Student: A phenylalanine sits in a loop near the end of our target, a MaoC family dehydratase from Hyphomicrobiales. How does a 72-residue minibinder fit the site that includes it?

Target: MPPDAQSLGPFRLRVDPAQAEAYSRETGGDGSSVPLSFPAVWLTDATLFDPVRALCAALDVVPVQESQSFSYETPLVAGESYDVSVAMRREETPPRLVIDAIIATPGGASVATSETMLRLVPRTGFGGAS

Starting binder: SRLERFLREILERMEEIRGELEPKKRLSEEDPNVQRMVPGKPDLSTPRGRQIQKQEEKNEKIFAKMHLAILN

Predicted structure:
Amino acid sequence: MPPDAQSLGPFRLRVDPAQAEAYSRETGGDGSSVPLSFPAVWLTDATLFDPVRALCAALDVVPVQESQSFSYETPLVAGESYDVSVAMRREETPPRLVIDAIIATPGGASVATSETMLRLVPRTGFGGAS
Amino acid sequence: SRLERFLREILERMEEIRGELEPKKRLSEEDPNVQRMVPGKPDLSTPRGRQIQKQEEKNEKIFAKMHLAILN
Repeated sequence: MPPDAQSLGPFRLRVDPAQAEAYSRETGGDGSSVPLSFPAVWLTDATLFDPVRALCAALDVVPVQESQSFSYETPLVAGESYDVSVAMRREETPPRLVIDAIIATPGGASVATSETMLRLVPRTGFGGAS
Repeated sequence: SRLERFLREILERMEEIRGELEPKKRLSEEDPNVQRMVPGKPDLSTPRGRQIQKQEEKNEKIFAKMHLAILN
């Protein structure tokens, strides 16, 4: 039986100031504020991404980003750390992995939420194997 | 290279999937008290919309490169 949903975290993640500045400048900003989409960088963290990698390997699929959204109560601040809780659930038609993140201060104050929809494409649909 | 071809295929598949989706309404992109980045086509006539597009493009490339690492 597939699981209903999987919850991960909370993970204590920091907004690295150098990384946020570079991200801002690369995306048309002036480096002075944390871009709205910056938390997607945290998905490259092995702690958050390893469960996605494991699931995709088990299903023999490649996750392909369909959409991301972000909604903020307060902006992220460079140099600050946040508690990120992640819930993952699967959809079947079409096959998706939906990742919902809740971002809060260490004191528990709500900061932001995000939703990432990953279309699950059979690995055989890519020519990279040969 | 083979890695470059595979990355290109991932990005092409992402574009196909985006073409299958109906544009979603962007309700609060312009509201100064609610900061949102929602799926859909940003308004490229505004500086905010152009920044959002660049952010989406950057995230797509980041994720595609992670896919490449998975498939090796």

Tutor: We can follow that one step at a time. Every structure and outcome here is predicted, and none comes from a binding measurement.

Student: What does Q51R do, in the binder's second helix?

Tutor: The start has no reliable pose, so Gln51 has no contacts to describe. The rank is about the same, and the start remains the running best. Arg51 rests on target Gly28, apparently to little effect.

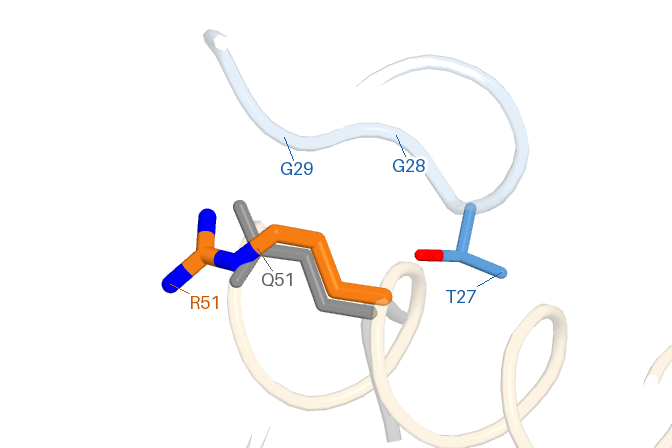
Q51R near target Thr27, Gly28 and Gly29, with the old side chain gray, the new one orange and target residues blue. Each close-up shows one of several predicted models, with close polar atoms joined by dashes; some don't hold up in repeat predictions, and the text doesn't count them.

Student: And R36D in the binder's strand, with N59I in helix 2?

Tutor: Neither original residue can be placed against the target. The pair ranks lower. Its pose is also uncertain, so contacts cannot explain why.

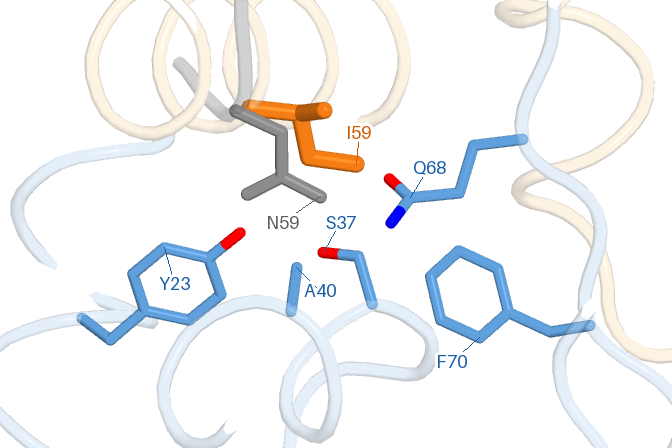
N59I near target Tyr23, Ser37 and Gln68.

Student: What about F63Q, in helix 2?

Tutor: Phe63 has no dependable contacts in the start. Computed binding hardly moves. Gln63 lies against target Gln65, and the substitution is not kept.

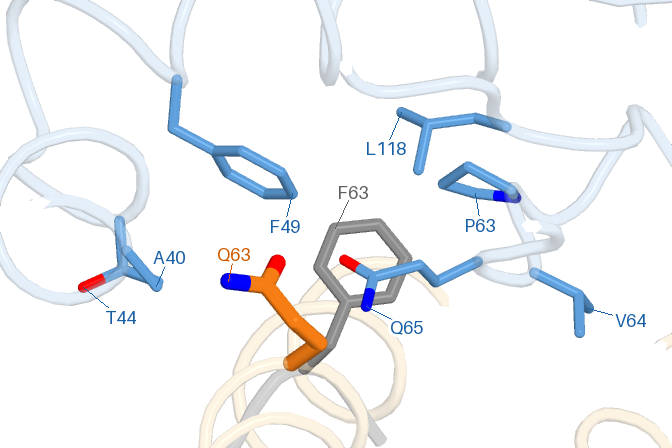
F63Q near target Phe49, Gln65 and Leu118.

Student: What happens with Q35F, in the strand?

Tutor: Gln35 likewise has no settled partners. Computed binding goes up sharply, making this the running best. Phe35 nestles against target Leu36, Ser37 and Phe70, and its backbone hydrogen-bonds to that of Phe70. The ring probably covers a nonpolar patch and anchors the pairing of binder and target strands.

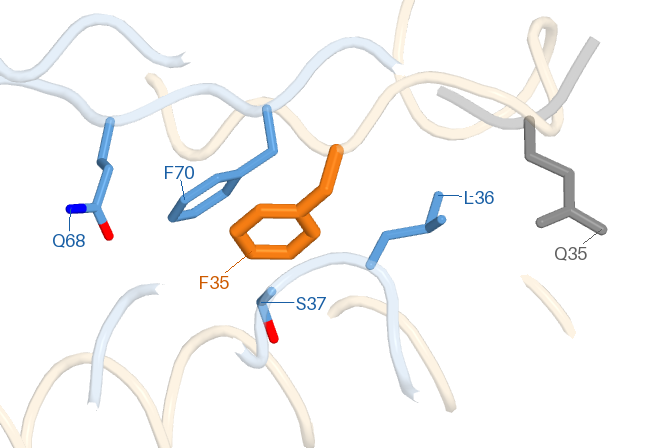
Q35F near target Leu36, Ser37 and Phe70, with the old binder laid onto the new pose.

Student: How about I10Q in helix 1, with N59K?

Tutor: Ile10 touches target Val62 and Phe126, that loop phenylalanine, while Asn59 hydrogen-bonds to target Gln65 and Gln68. This step ranks far lower. No reliable pose remains. Lost nonpolar packing or a crowded charge could each be responsible.

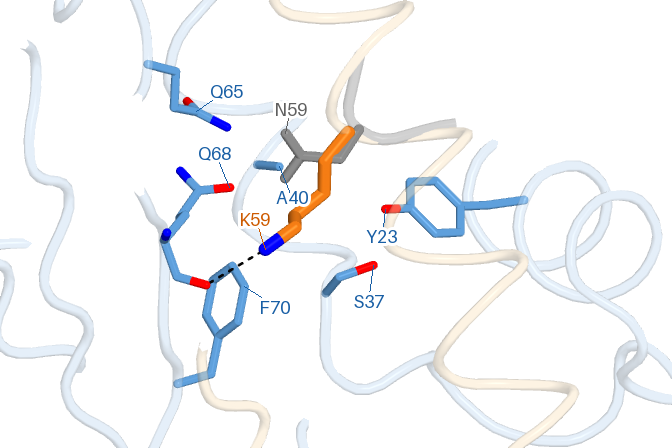
N59K near target Tyr23, Gln65 and Gln68.

Student: And F35I with M37D, both in the strand?

Tutor: Phe35 covers target Leu36, Ser37 and Phe70, and Met37 pairs backbones with target Gln68. Computed binding goes down. Both replacements keep those contacts, but binder Arg18 and Asn59 lose hydrogen bonds to target Gln65. Isoleucine may fill the patch less well, or aspartate may be costly to shield from water.

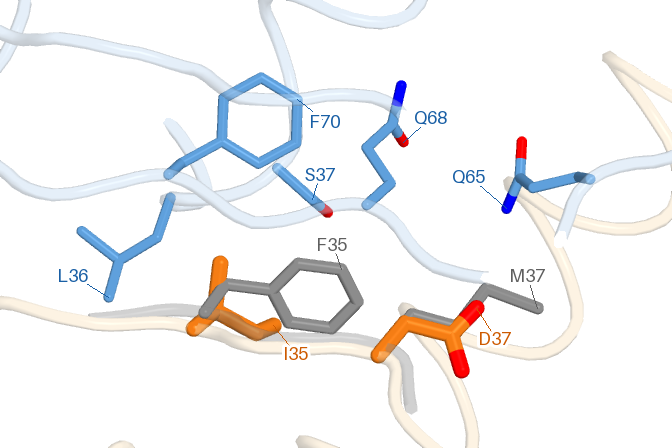
F35I and M37D near target Leu36, Gln68 and Phe70.

Student: What do R2K and F6Q do in helix 1?

Tutor: Arg2 grazes the target's tail, and Phe6 leans on target Val62, Phe126 and Ala129. The pair ranks higher and joins the running best. Neither new residue holds a steady contact, but binder Arg13 now meets target Val64, binder Met37 meets target Gln68, and binder Arg18 bonds to target Gln65's side chain instead of its backbone. Some other packing is lost, so the helix may be settling differently.

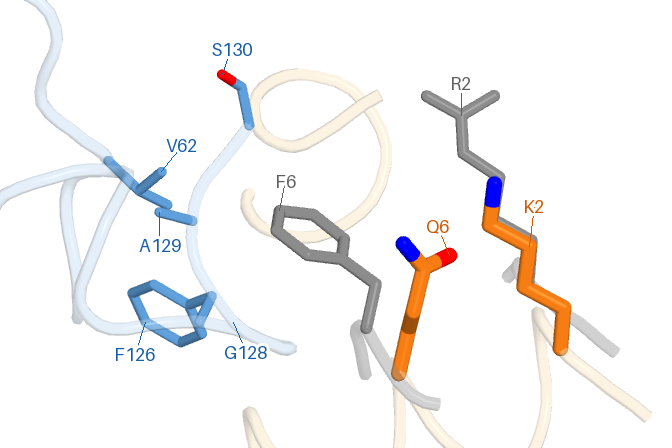
F6Q and R2K near target Val62, Phe126 and Ala129.

Student: What about R36Y, with N72Y at the binder's end?

Tutor: Arg36 rests on target Ser69, and Asn72 brushes target Arg123. The design ranks lower. Tyr36 still meets Ser69, while Tyr72 finds no stable partner. The rings seem to add little, and packing on target Val64 and Tyr72 is reduced elsewhere.

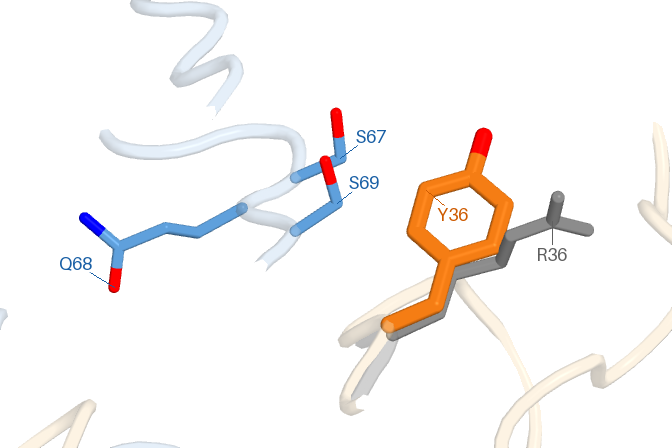
R36Y near target Ser67, Gln68 and Ser69.

Student: And I17K with L71E, one in each helix?

Tutor: Ile17 contacts target Val64, Glu66 and Arg119. Leu71 contacts target Val62 and Phe126, and its backbone bonds to target Arg123. Computed binding goes down steeply. Lys17 reaches target Val64, Gly125 and Phe126, and Glu71 forms a salt bridge with Arg123, but binder Glu20 loses its bridge to target Arg119. Charges probably suit this nonpolar surface poorly, though neither substitution is isolated.

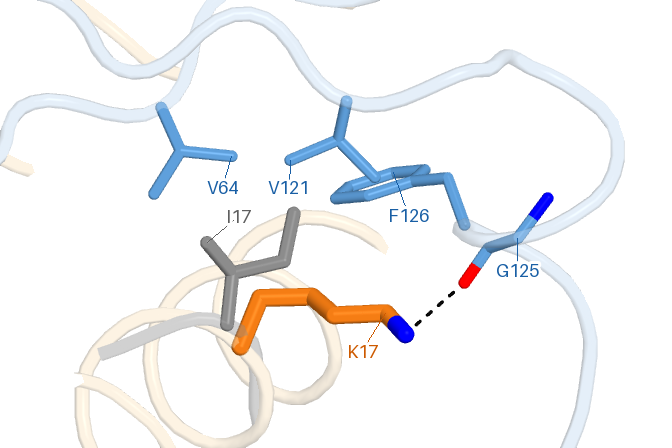
I17K near target Val64, Gly125 and Phe126, with the old binder laid onto the new pose.

Student: What does R18N do alone?

Tutor: From helix 1, Arg18 hydrogen-bonds to target Gln65 and the backbone of target Glu66. The variant ranks far lower. Asn18 keeps no lasting contact, most likely because it is too short to reach that strand.

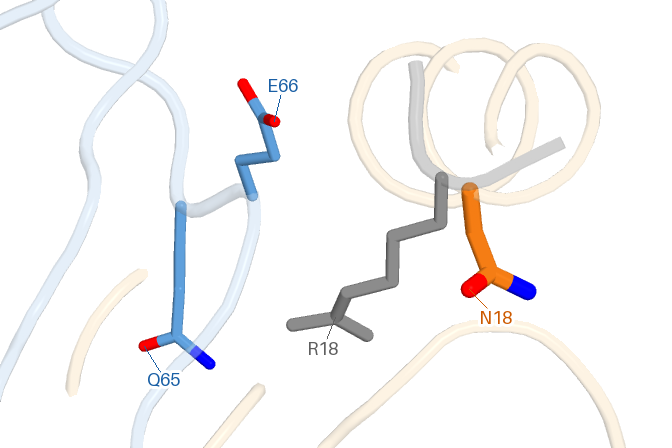
R18N near target Gln65 and Glu66.

Student: How about V34F in the strand, with H67A in helix 2?

Tutor: Val34 only skims target Leu36, Phe70 and Ser71. His67 lies along target Pro63 to Gln65, hydrogen-bonding to the backbone. Computed binding goes up, and both substitutions are carried forward. Phe34 settles on target Ser69 and Ser71, Ala67 makes only glancing contact, and binder Met66 gains target Leu43. Added strand packing or relief of crowding could explain it.

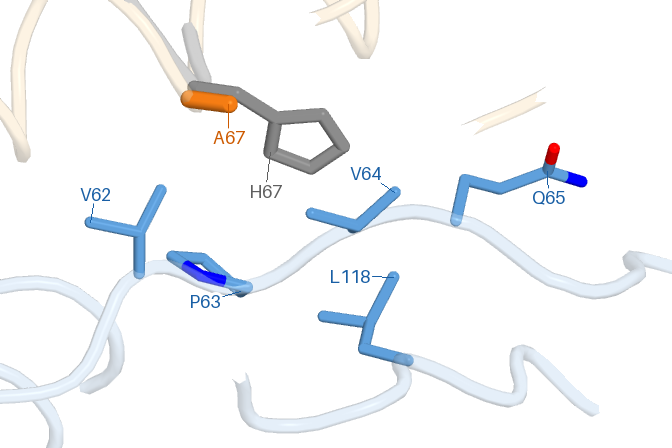
H67A near target Pro63, Val64 and Gln65.

Student: And R36T?

Tutor: Arg36 still sits on target Ser69. The rank is essentially unchanged, so the running best stands. Thr36 just brushes target Gln68 and Ser69, suggesting that arginine contributes little here.

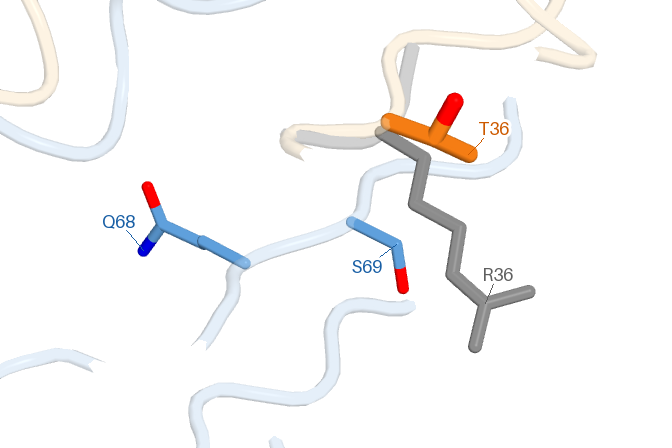
R36T near target Gln68 and Ser69.

Student: What about M66W and A69E, in helix 2?

Tutor: Both original residues touch target Phe49, and Met66 also meets target Leu43. Computed binding stays about level. Trp66 spreads across target Thr44, Phe49, Val52, Pro63 and Leu118, while Glu69 scarcely reaches target Arg53. The wider contact brings no net gain, perhaps because packing is lost elsewhere.

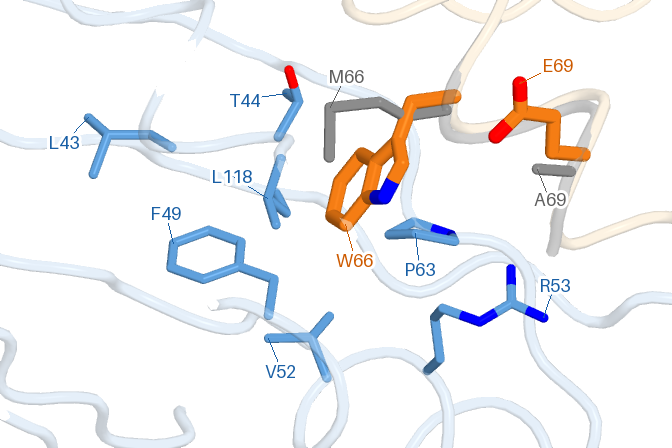
M66W and A69E near target Leu43, Phe49 and Arg53.

Student: And N33M, in the loop before the strand, with F63T?

Tutor: Asn33 touches target Tyr72 and pairs with its backbone. Phe63 lies among target Leu43, Gln65, Gln68, Thr116 and Leu118. This step ranks alongside the running best. Met33 keeps the pairing and adds target Thr74 and Pro75, whereas Thr63 retains only Gln65. A gain may offset a loss, or neither may matter much.

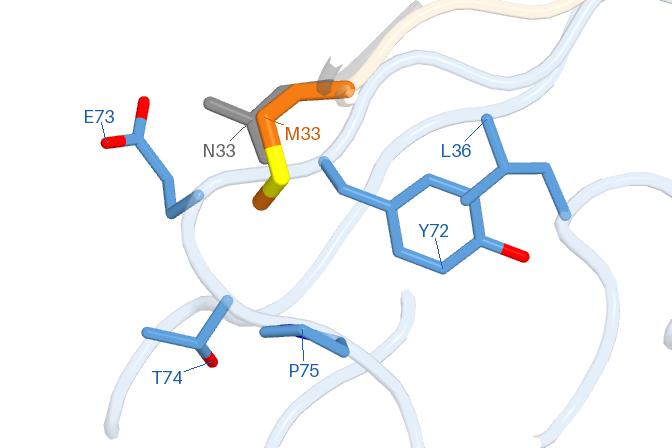
N33M near target Tyr72, Thr74 and Pro75.

Student: What does N59F do?

Tutor: In the running best, Asn59 hydrogen-bonds to target Tyr23 and the backbone of target Ser37. Computed binding goes down a long way. Phe59 presses on target Ala40, Gln65, Gln68 and Phe70, while binder Phe63 and Ala69 each lose packing. The ring is plausibly too bulky for this spot.

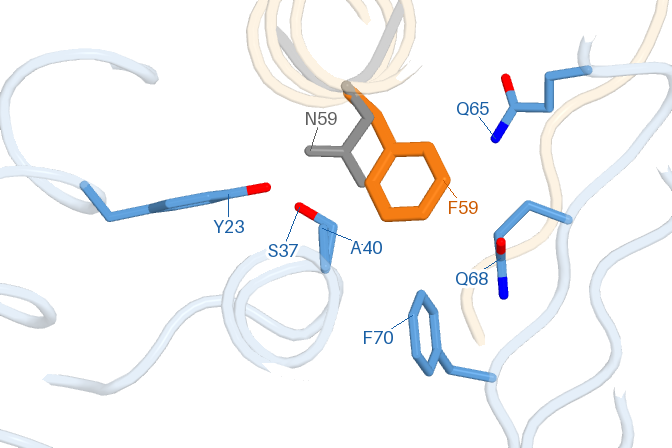
N59F near target Tyr23, Ala40 and Phe70.

Student: How about E9M in helix 1, with R36S?

Tutor: Glu9 touches target Phe126 and bonds to the backbone of target Gly127, and Arg36 meets target Ser69. There is no clear change in rank. Met9 and Ser36 preserve the packing, so the glutamate's hydrogen bond looks dispensable.

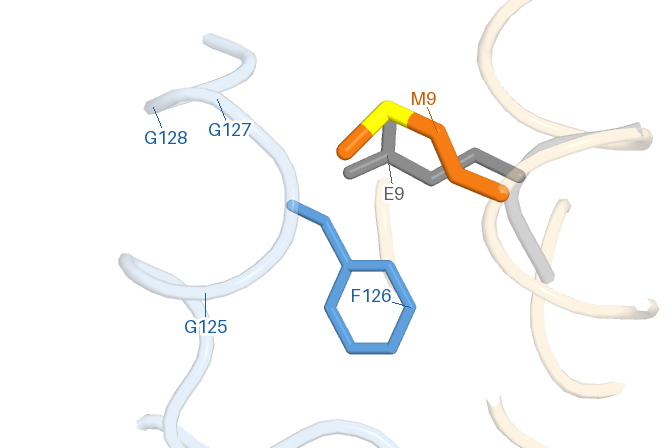
E9M near target Phe126 and Gly127.

Student: And M37Q, with K54S in helix 2?

Tutor: Met37 lies on target Gln65 and pairs with target Gln68, while Lys54 touches target Thr27. Computed binding holds roughly steady. Gln37 keeps the pairing and hydrogen-bonds to Gln65, and Ser54 still meets Thr27. Neutral polar side chains seem acceptable at both positions.

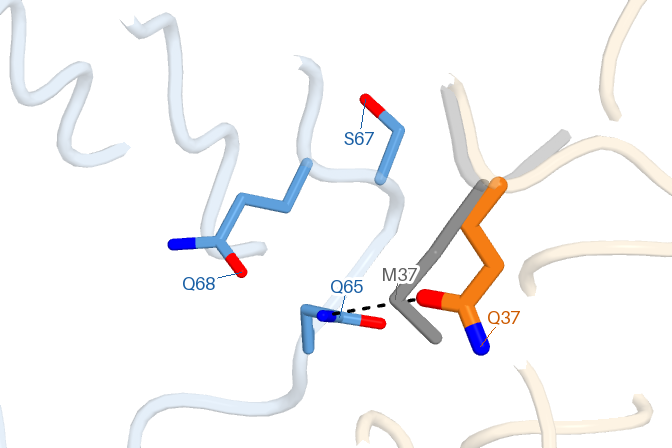
M37Q near target Gln65, Ser67 and Gln68.

Student: What happens with N59V?

Tutor: Asn59 has its hydrogen bonds to target Tyr23 and Ser37. The variant ranks about the same. Val59 trades those bonds for packing against target Ala40 and Gln68. That suggests phenylalanine's trouble is size more than lost hydrogen bonds.

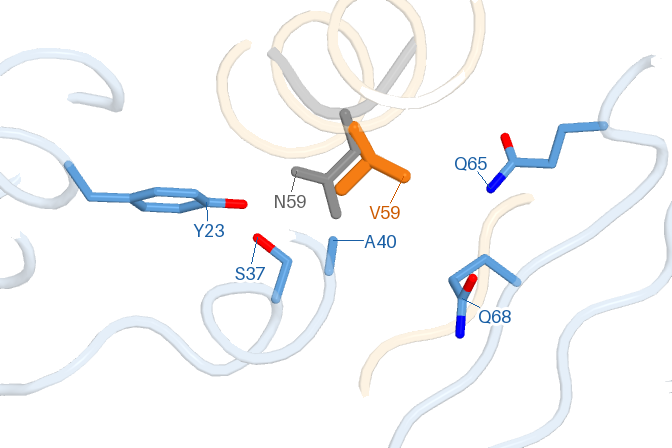
N59V near target Tyr23, Ala40 and Gln68.

Student: And Q51R together with N59V?

Tutor: Gln51 touches target Gly28 and bonds to its backbone, and Asn59 is bonded as before. Again computed binding is little changed. Arg51 keeps the touch without the bond, and Val59 meets target Ala40 and Gln68, so these hydrogen bonds appear replaceable.

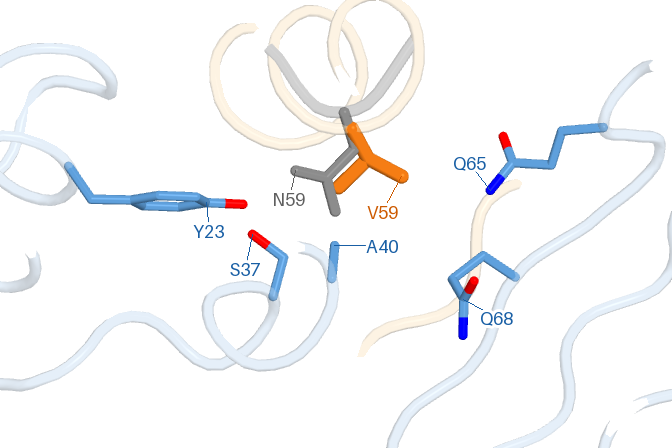
N59V near target Ser37, Ala40 and Gln68.

Student: Which design is best overall?

Tutor: The one carrying R2K, F6Q, V34F, Q35F and H67A. It ranks far higher than the start and has a confidently predicted interface.

Its sequence: SKLERQLREILERMEEIRGELEPKKRLSEEDPNFFRMVPGKPDLSTPRGRQIQKQEEKNEKIFAKMALAILN

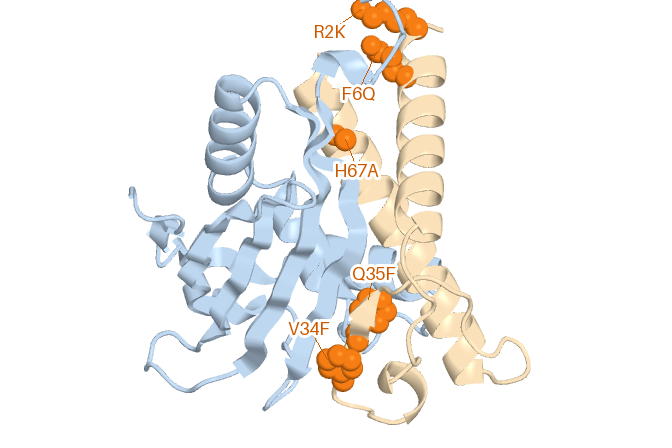
The whole final complex, with the target pale blue, the binder pale orange and side chains that differ from the start as orange spheres.

Student: So what does this target want from a binder?

Tutor: The predictions favor a binder strand paired with target Gln68, Phe70 and Tyr72, with phenylalanine at binder position 35, plus a long hydrogen-bond donor, Arg18, reaching target Gln65 and Glu66. Single substitutions support both side chains. Paired substitutions point less firmly to nonpolar binder residues at 10, 17 and 71, facing target Val62, Val64 and Phe126. They also favor an aromatic residue at 34 with a small one at 67, and lysine at 2 with glutamine at 6.

Binder position 59 does best with something compact, asparagine or valine, while 9, 33, 36, 51, 54, 63, 66 and 69 accept some variation. The predictions argue against bulk at 59, a short side chain at 18 and, more tentatively, charges at 17, 37, 59 or 71.